# Mutating a minibinder against a Rap1a immunity protein

The starting design is a helical minibinder of 83 residues, set against a Rap1a immunity protein domain-containing protein from Pectobacteriaceae.

Starting binder: DKEDFKELKEFFKESKKELKKLKDNEEEYKEAYKEVFKEMKKFKKKFLEKFSKDKKEYKKFLNNLTPYFLFFYLEYEAFLEKQ

Target: MKRLLLVGLLGMSFSAGAGFYDGNELNQWAESHNRVVLGTATDSDYLNRRQLIGYVAGVFEFGNGYLFCIPSTGNFTVSQVSDVVGKYVMSHPESRSKSALDLSVLALSQAFPCKNKK

Predicted structure:
Amino acid sequence: MKRLLLVGLLGMSFSAGAGFYDGNELNQWAESHNRVVLGTATDSDYLNRRQLIGYVAGVFEFGNGYLFCIPSTGNFTVSQVSDVVGKYVMSHPESRSKSALDLSVLALSQAFPCKNKK
Amino acid sequence: DKEDFKELKEFFKESKKELKKLKDNEEEYKEAYKEVFKEMKKFKKKFLEKFSKDKKEYKKFLNNLTPYFLFFYLEYEAFLEKQ
């Protein structure tokens, strides 16, 4: 089980800043995603869209089946899951001071609640 | 609790270093990234077993993990676009 991968400059990356994102970043990323869909995006909007999808992909990958329950039979894509998160944060400005993780989990657990025994 | 996340942080430090060594070989780079994500899923199983009755502690794990996942995801996407 020794699949050792070596990481050198990890401590200098933005990702070392645990918990810096809140609903304001999620909202900014979601609005940028909408501009990409509408064909009115700037270059920074494409980066913001990728941040939304990548962040939600991580939340989905590691939270599904425990914090929320997206059914495997629905063939949901990360893009669709990201739309659920983005729509929630865009329609709830009063909640944007909460962490991006808490808002993502809240949005997904409301849309895809875990049933008992799941 | 803090020692559990230390192993995760060391994994990410080791993974980034290895990926830098492989930048010049497209196939090895892609394979190494798949191994990084596969190992992240093993951390998920480990922490689910450990915190299965404490969602608050599992959310702390996710809060530590998701910024690193995002970093590797964006680096992998950027690599694919350059091909």

The binder's helix 3 lies along the target helix that carries G54, Y55, G58 and F62. Helix 2 approaches target E61 and F62, and the loop between these binder helices meets target Y66 and L67. Salt bridges link binder K41, K59 and E81 to target E61, D102 and R50, respectively.

All structures here are predicted, and every binding outcome is computed from them rather than measured. Each trial mutates the running best, initially the starting design, and is compared with it.

## Trial 1: E77->Q

Binder E77, on helix 3, only grazes target R50. Modeling suggests that, upon E77->Q, the binder loses affinity for the target. The variant cannot be placed reliably, so its contacts are unknown. Glutamine is similar in size but neutral, so it may give up an attraction to the arginine. E77 stays.

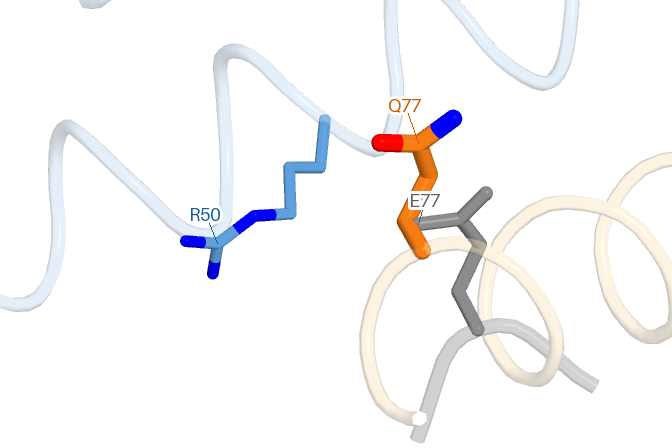
E77->Q near target R50, with the old side chain in gray, the new one in orange and the target in blue. Here and below, any dashes link polar atoms that lie close in one sampled model; the text goes by what most predictions agree on, which may be fewer bonds.

## Trial 2: Y58->L

Binder Y58, on helix 3, hydrogen-bonds to the backbone of target F62 and rests against target Y66 and L67. Under Y58->L, predicted affinity goes down sharply. No dependable pose emerges, but leucine has neither the hydroxyl for that bond nor the broad ring, and either loss could matter. Y58 stays.

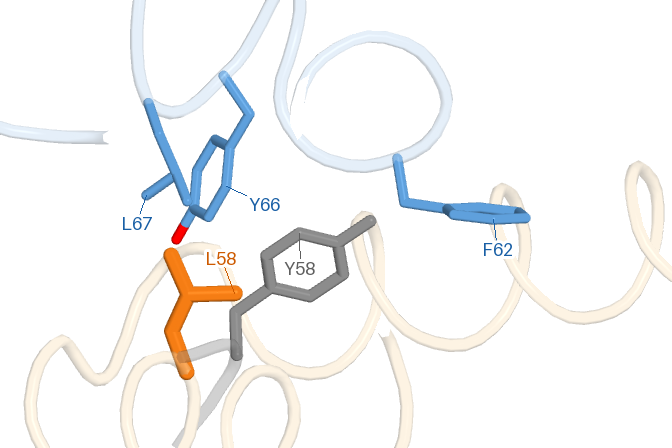
Y58->L with target F62, Y66 and L67, the variant laid onto the earlier design's pose.

## Trial 3: T66->V

Binder T66, on helix 3, touches target Y55. The T66->V mutant shows greatly enhanced binding in the prediction. The pose shifts, valine contacts target G58 and V59 as well as Y55, and binder L74 reaches target Q51. Valine keeps threonine's branched shape with a methyl in place of the hydroxyl, which probably suits this nonpolar patch, where a buried hydroxyl would be costly. This variant becomes the running best.

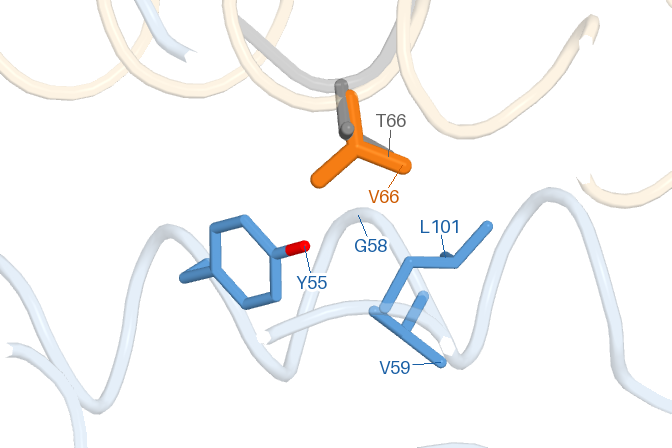
T66->V among target Y55, G58, V59 and L101.

## Trial 4: V66->M

Binder V66 now sits against target Y55, G58 and V59. Swapping in V66->M is expected to leave a weaker binder. Methionine touches the same residues, but the pose moves. Despite gains around target E61 and F62, binder K59 loses target L101 and V105, and binder L70 loses target Q51. The longer side chain may fit less neatly between the helices. V66 stays.

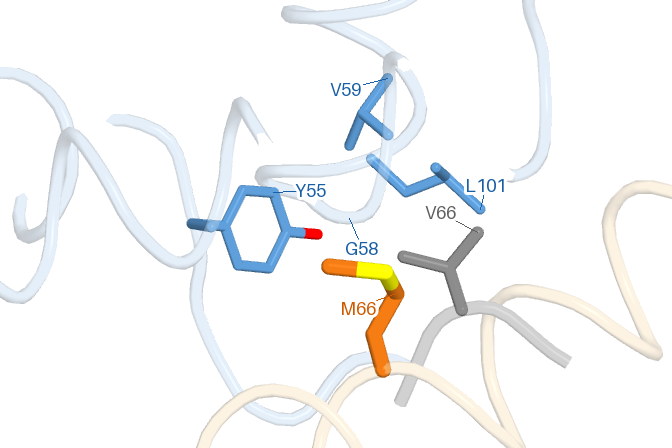
V66->M among target Y55, G58, V59 and L101.

## Trial 5: L48->K

Binder L48, on helix 2, leans on target Y66. The L48->K variant is predicted to bind about equally well. Lysine keeps that contact, and in a shifted pose binder K44 forms a salt bridge with target E61. Lysine's hydrocarbon stem can plausibly stand in for leucine against the ring. The running best keeps L48.

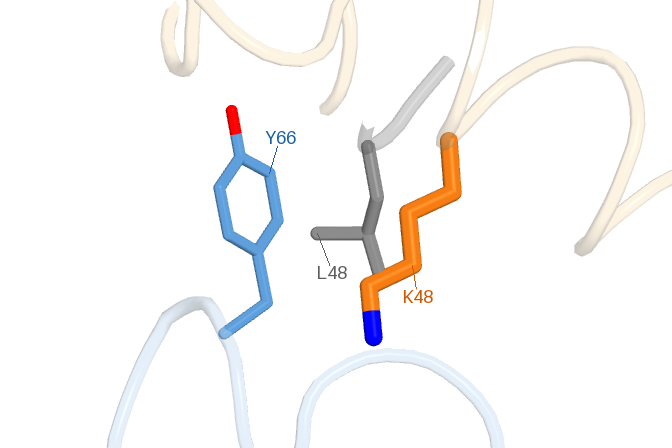
L48->K beside target Y66.

## Trial 6: V66->A

The mutation V66->A trims the binder side chain that meets target Y55, G58 and V59. Modeling suggests a large loss of affinity. Alanine retains only target Y55. The binder shifts, gaining backbone hydrogen bonds elsewhere, while its L65, F69 and L70 lose target F62, A57 and G54, respectively. Taken with threonine and methionine, this suggests a site suited to a nonpolar group of valine's size. V66 stays.

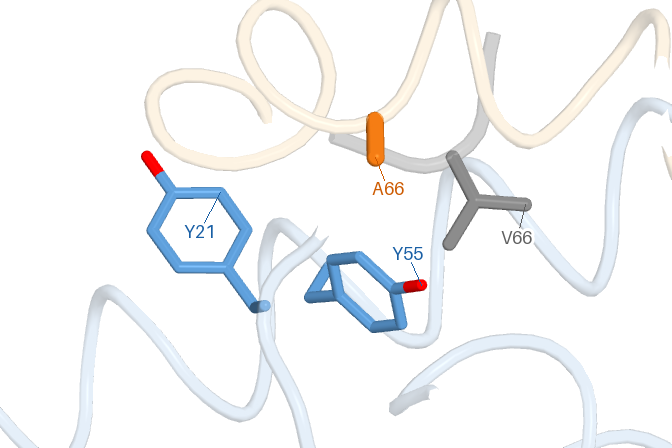
V66->A with target Y21 and Y55, the old binder laid onto the new pose.

## Trial 7: K41->N

In the running best, binder K41 on helix 2 only brushes target E61 and F62. Under K41->N, computed affinity goes down. The pose shifts, and asparagine keeps just a faint contact with target E61. Such light contacts explain little, though a long, positive side chain may offer a useful attraction to the glutamate. K41 stays.

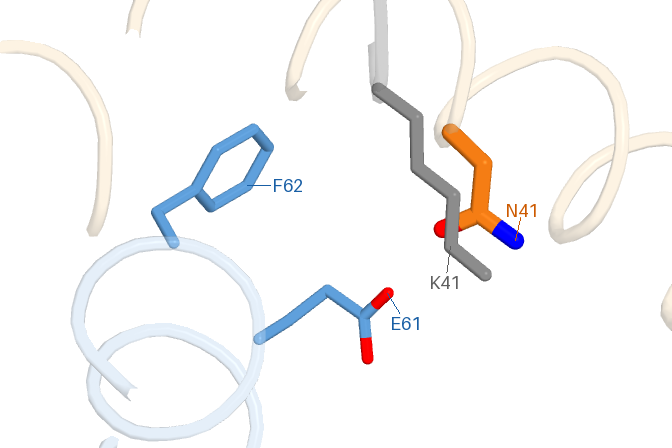
K41->N near target E61 and F62.

## Trial 8: F69->P

Binder F69, on helix 3, covers target A57, G58 and F62. For the F69->P mutant, predicted binding is greatly diminished. There is no trustworthy pose to inspect. Proline removes the ring and cannot donate a helical backbone hydrogen bond, so it probably harms both the packing and the helix. F69 stays.

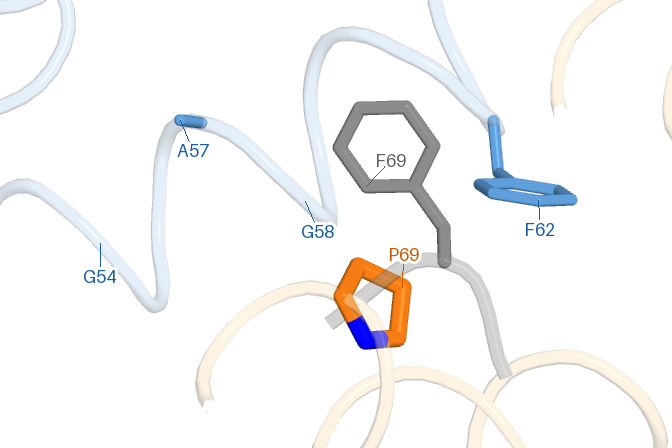
F69->P with target G54, A57, G58 and F62.

## Trial 9: M40->L

Binder M40, on helix 2, lies against target F62. Swapping in M40->L is expected to weaken binding. Leucine still touches that ring, while binder K44 and Y58 add packing against target E61 and F62, respectively. The contacts do not explain the decline, though flexible methionine may follow the ring better than branched leucine. M40 stays.

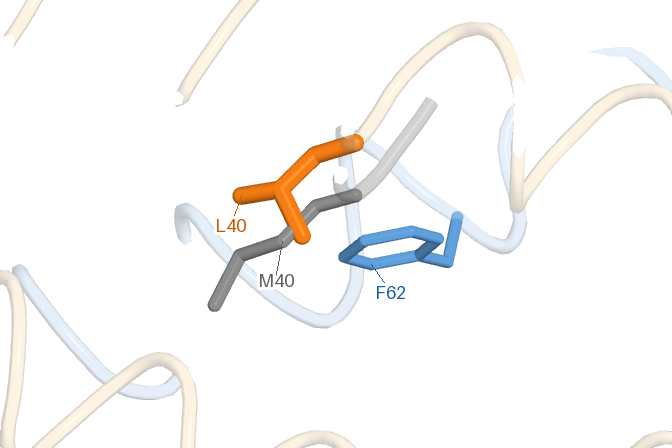
M40->L beside target F62.

## Trial 10: L70->P

Binder L70, on helix 3, nestles among target Y21, Q51, G54 and Y55. The L70->P variant is predicted to bind far worse. Proline loses both tyrosines, and the pose shifts. Some contacts form elsewhere, but binder M40, F69 and L74 part from target F62, A57 and Q51, respectively. Shorter reach and a strained helix are both likely causes. L70 stays.

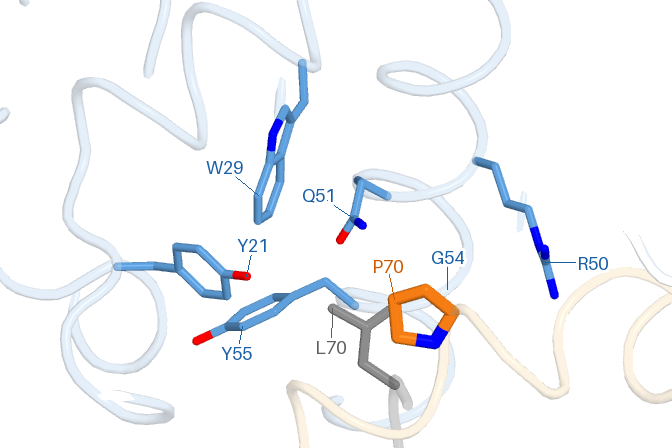
L70->P among target Y21, Q51, G54 and Y55.

## Trial 11: L62->F

Binder L62, on helix 3, contacts target F62 and L101. Modeling suggests that, upon L62->F, the binder loses much of its affinity. The new ring also reaches target G63, L67 and V105, but the binder moves. Its M40 and L48 lose target F62 and Y66, and its K44 loses a hydrogen bond to the backbone of target E61. The extra bulk seems to lever helix 2 away, so more local contact can come at the expense of the whole interface. L62 stays.

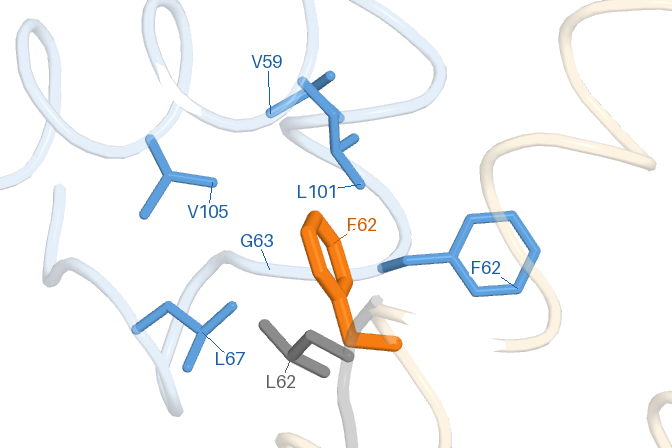
Binder L62->F among target V59, F62, G63, L67, L101 and V105.

## Trial 12: L65->Y

Binder L65, on helix 3, also flanks target F62. Under L65->Y, modeled affinity falls steeply. Tyrosine keeps the contact in a shifted pose. The contacts offer no clear cause, but a large ring with a polar tip may be hard to accommodate here. L65 stays.

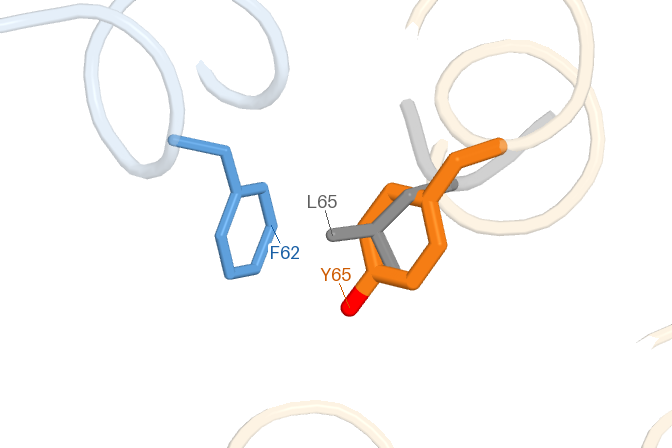
L65->Y beside target F62.

## Trial 13: L65->W

The mutation L65->W puts tryptophan in place of the same binder leucine beside target F62. The mutant's predicted binding is greatly diminished. Tryptophan still meets target F62, and binder Y58 gains packing there too, so lost contacts are not the explanation. Both aromatic replacements fare poorly, which suggests limited room at this position. L65 stays.

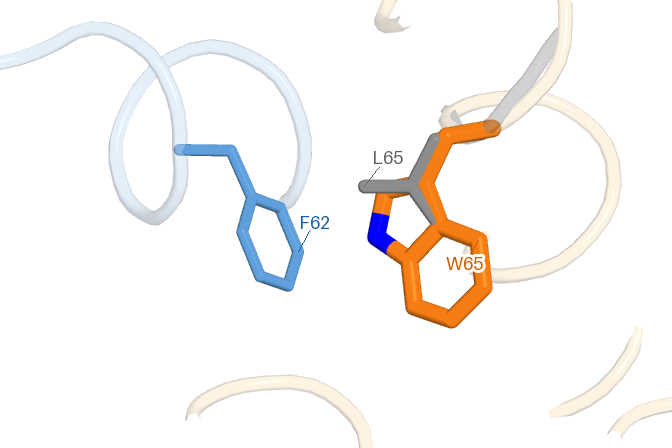
L65->W beside target F62.

## Trial 14: L70->A

The mutation L70->A shortens the binder side chain that spans target Y21, Q51, G54 and Y55. The swap is expected to leave a weaker binder. Alanine reaches only target G54, and binder M40 loses target F62, although binder Y58, F69 and Y73 gain contacts. Alanine suits a helix, which may be why losing the target tyrosines costs less here than with proline. L70 stays.

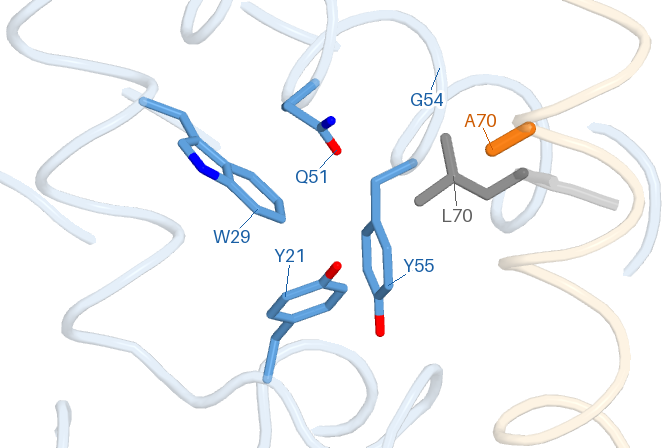
L70->A among target Y21, W29, Q51, G54 and Y55.

## Trial 15: L70->I

The mutation L70->I places an isomer of the binder's leucine at the same patch of target Y21, Q51, G54 and Y55. This variant is predicted to bind far worse. Isoleucine holds only target G54 and Y55. As the pose shifts, binder Y73 gains target A57, but binder M40 and L74 lose target F62 and Q51. Since even alanine costs less, branching next to the backbone probably interferes with how the helices meet. L70 stays.

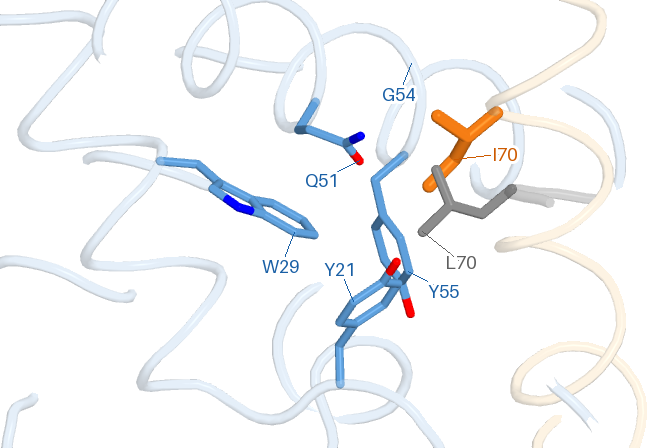
L70->I among target Y21, W29, Q51, G54 and Y55.

## Trial 16: P67->Q

Binder P67, on helix 3, touches G19 in a target loop. Modeling suggests that, upon P67->Q, the binder gains affinity. Glutamine keeps that contact, hydrogen-bonds to the backbone of target G19 and lies against target Y21. Binder Y73 and E77 settle against target R50, while binder K59 loses target V105. The new hydrogen bond and the removal of a helical proline may both help. This variant becomes the running best.

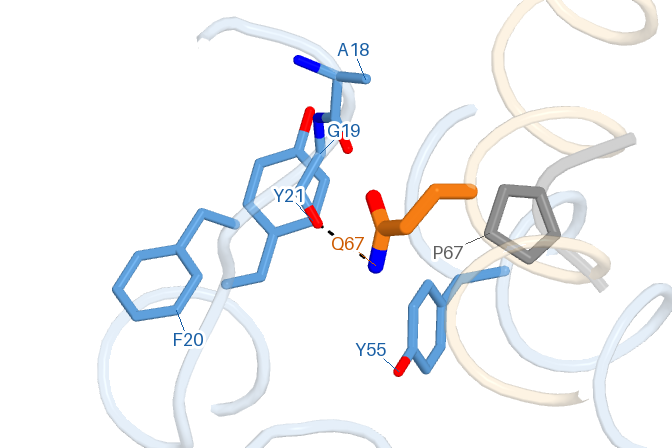
P67->Q with target A18, G19, F20, Y21 and Y55.

## Trial 17: K41->R

Binder K41 still makes only glancing contact with target E61 and F62. Under K41->R, predicted affinity holds about steady. Arginine forms a salt bridge with target E61, and the backbone of binder K55 hydrogen-bonds to target Y66. Either long, positive residue seems to serve better than asparagine, and the closer pairing may add little because charged groups must shed water to meet. The running best keeps K41.

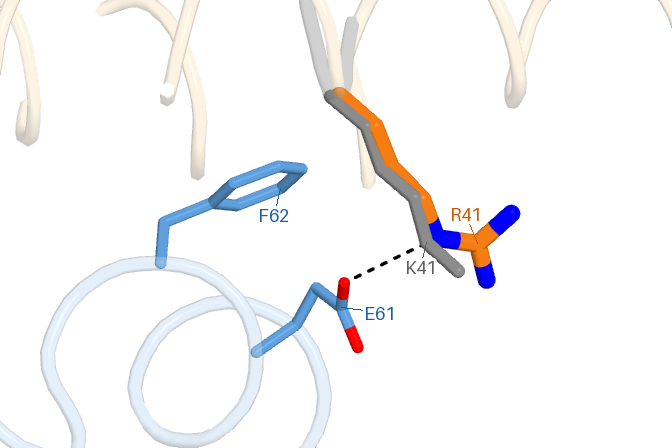
K41->R near target E61 and F62.

## The final design: T66->V + P67->Q

The best design overall carries T66->V + P67->Q. It is predicted to bind far better than the start, and its interface is modeled with confidence.

Final binder: DKEDFKELKEFFKESKKELKKLKDNEEEYKEAYKEVFKEMKKFKKKFLEKFSKDKKEYKKFLNNLVQYFLFFYLEYEAFLEKQ

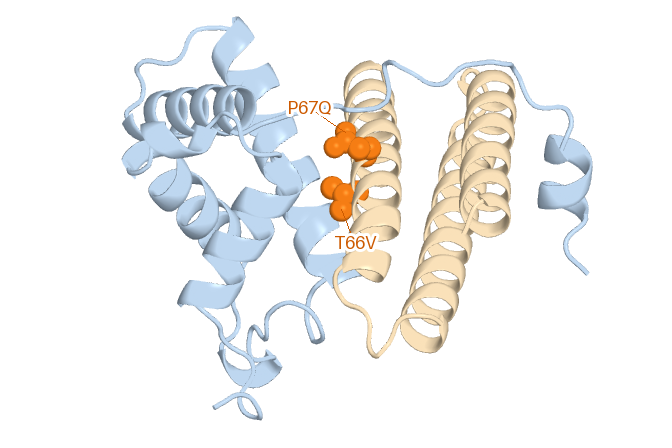
The whole final complex, with the target in pale blue, the binder in pale orange and the side chains that differ from the start as orange spheres.

## What this target wants from a binder

The predictions favor a helix fitted closely over target G54, Y55 and G58. On the binder, that means compact, nonpolar valine at 66, phenylalanine retained at 69, and leucine at 70 to reach target Y21 and Y55. Glutamine at binder position 67 adds a hydrogen bond to the backbone of target G19.

Around target F62, they favor binder M40, L62 and L65, with binder Y58 bonding to the target backbone and resting against target Y66 and L67. Toward the edges, they favor lysine or arginine at binder position 41 near target E61, and glutamate at binder position 77 near target R50. Binder position 48 accepts leucine or lysine.

The binder changes they disfavor are aromatic rings at 62 or 65, proline at 69 or 70, alanine or isoleucine at 70, leucine at 40 or 58, loss of charge at 41 or 77, and a polar, smaller or longer side chain at 66.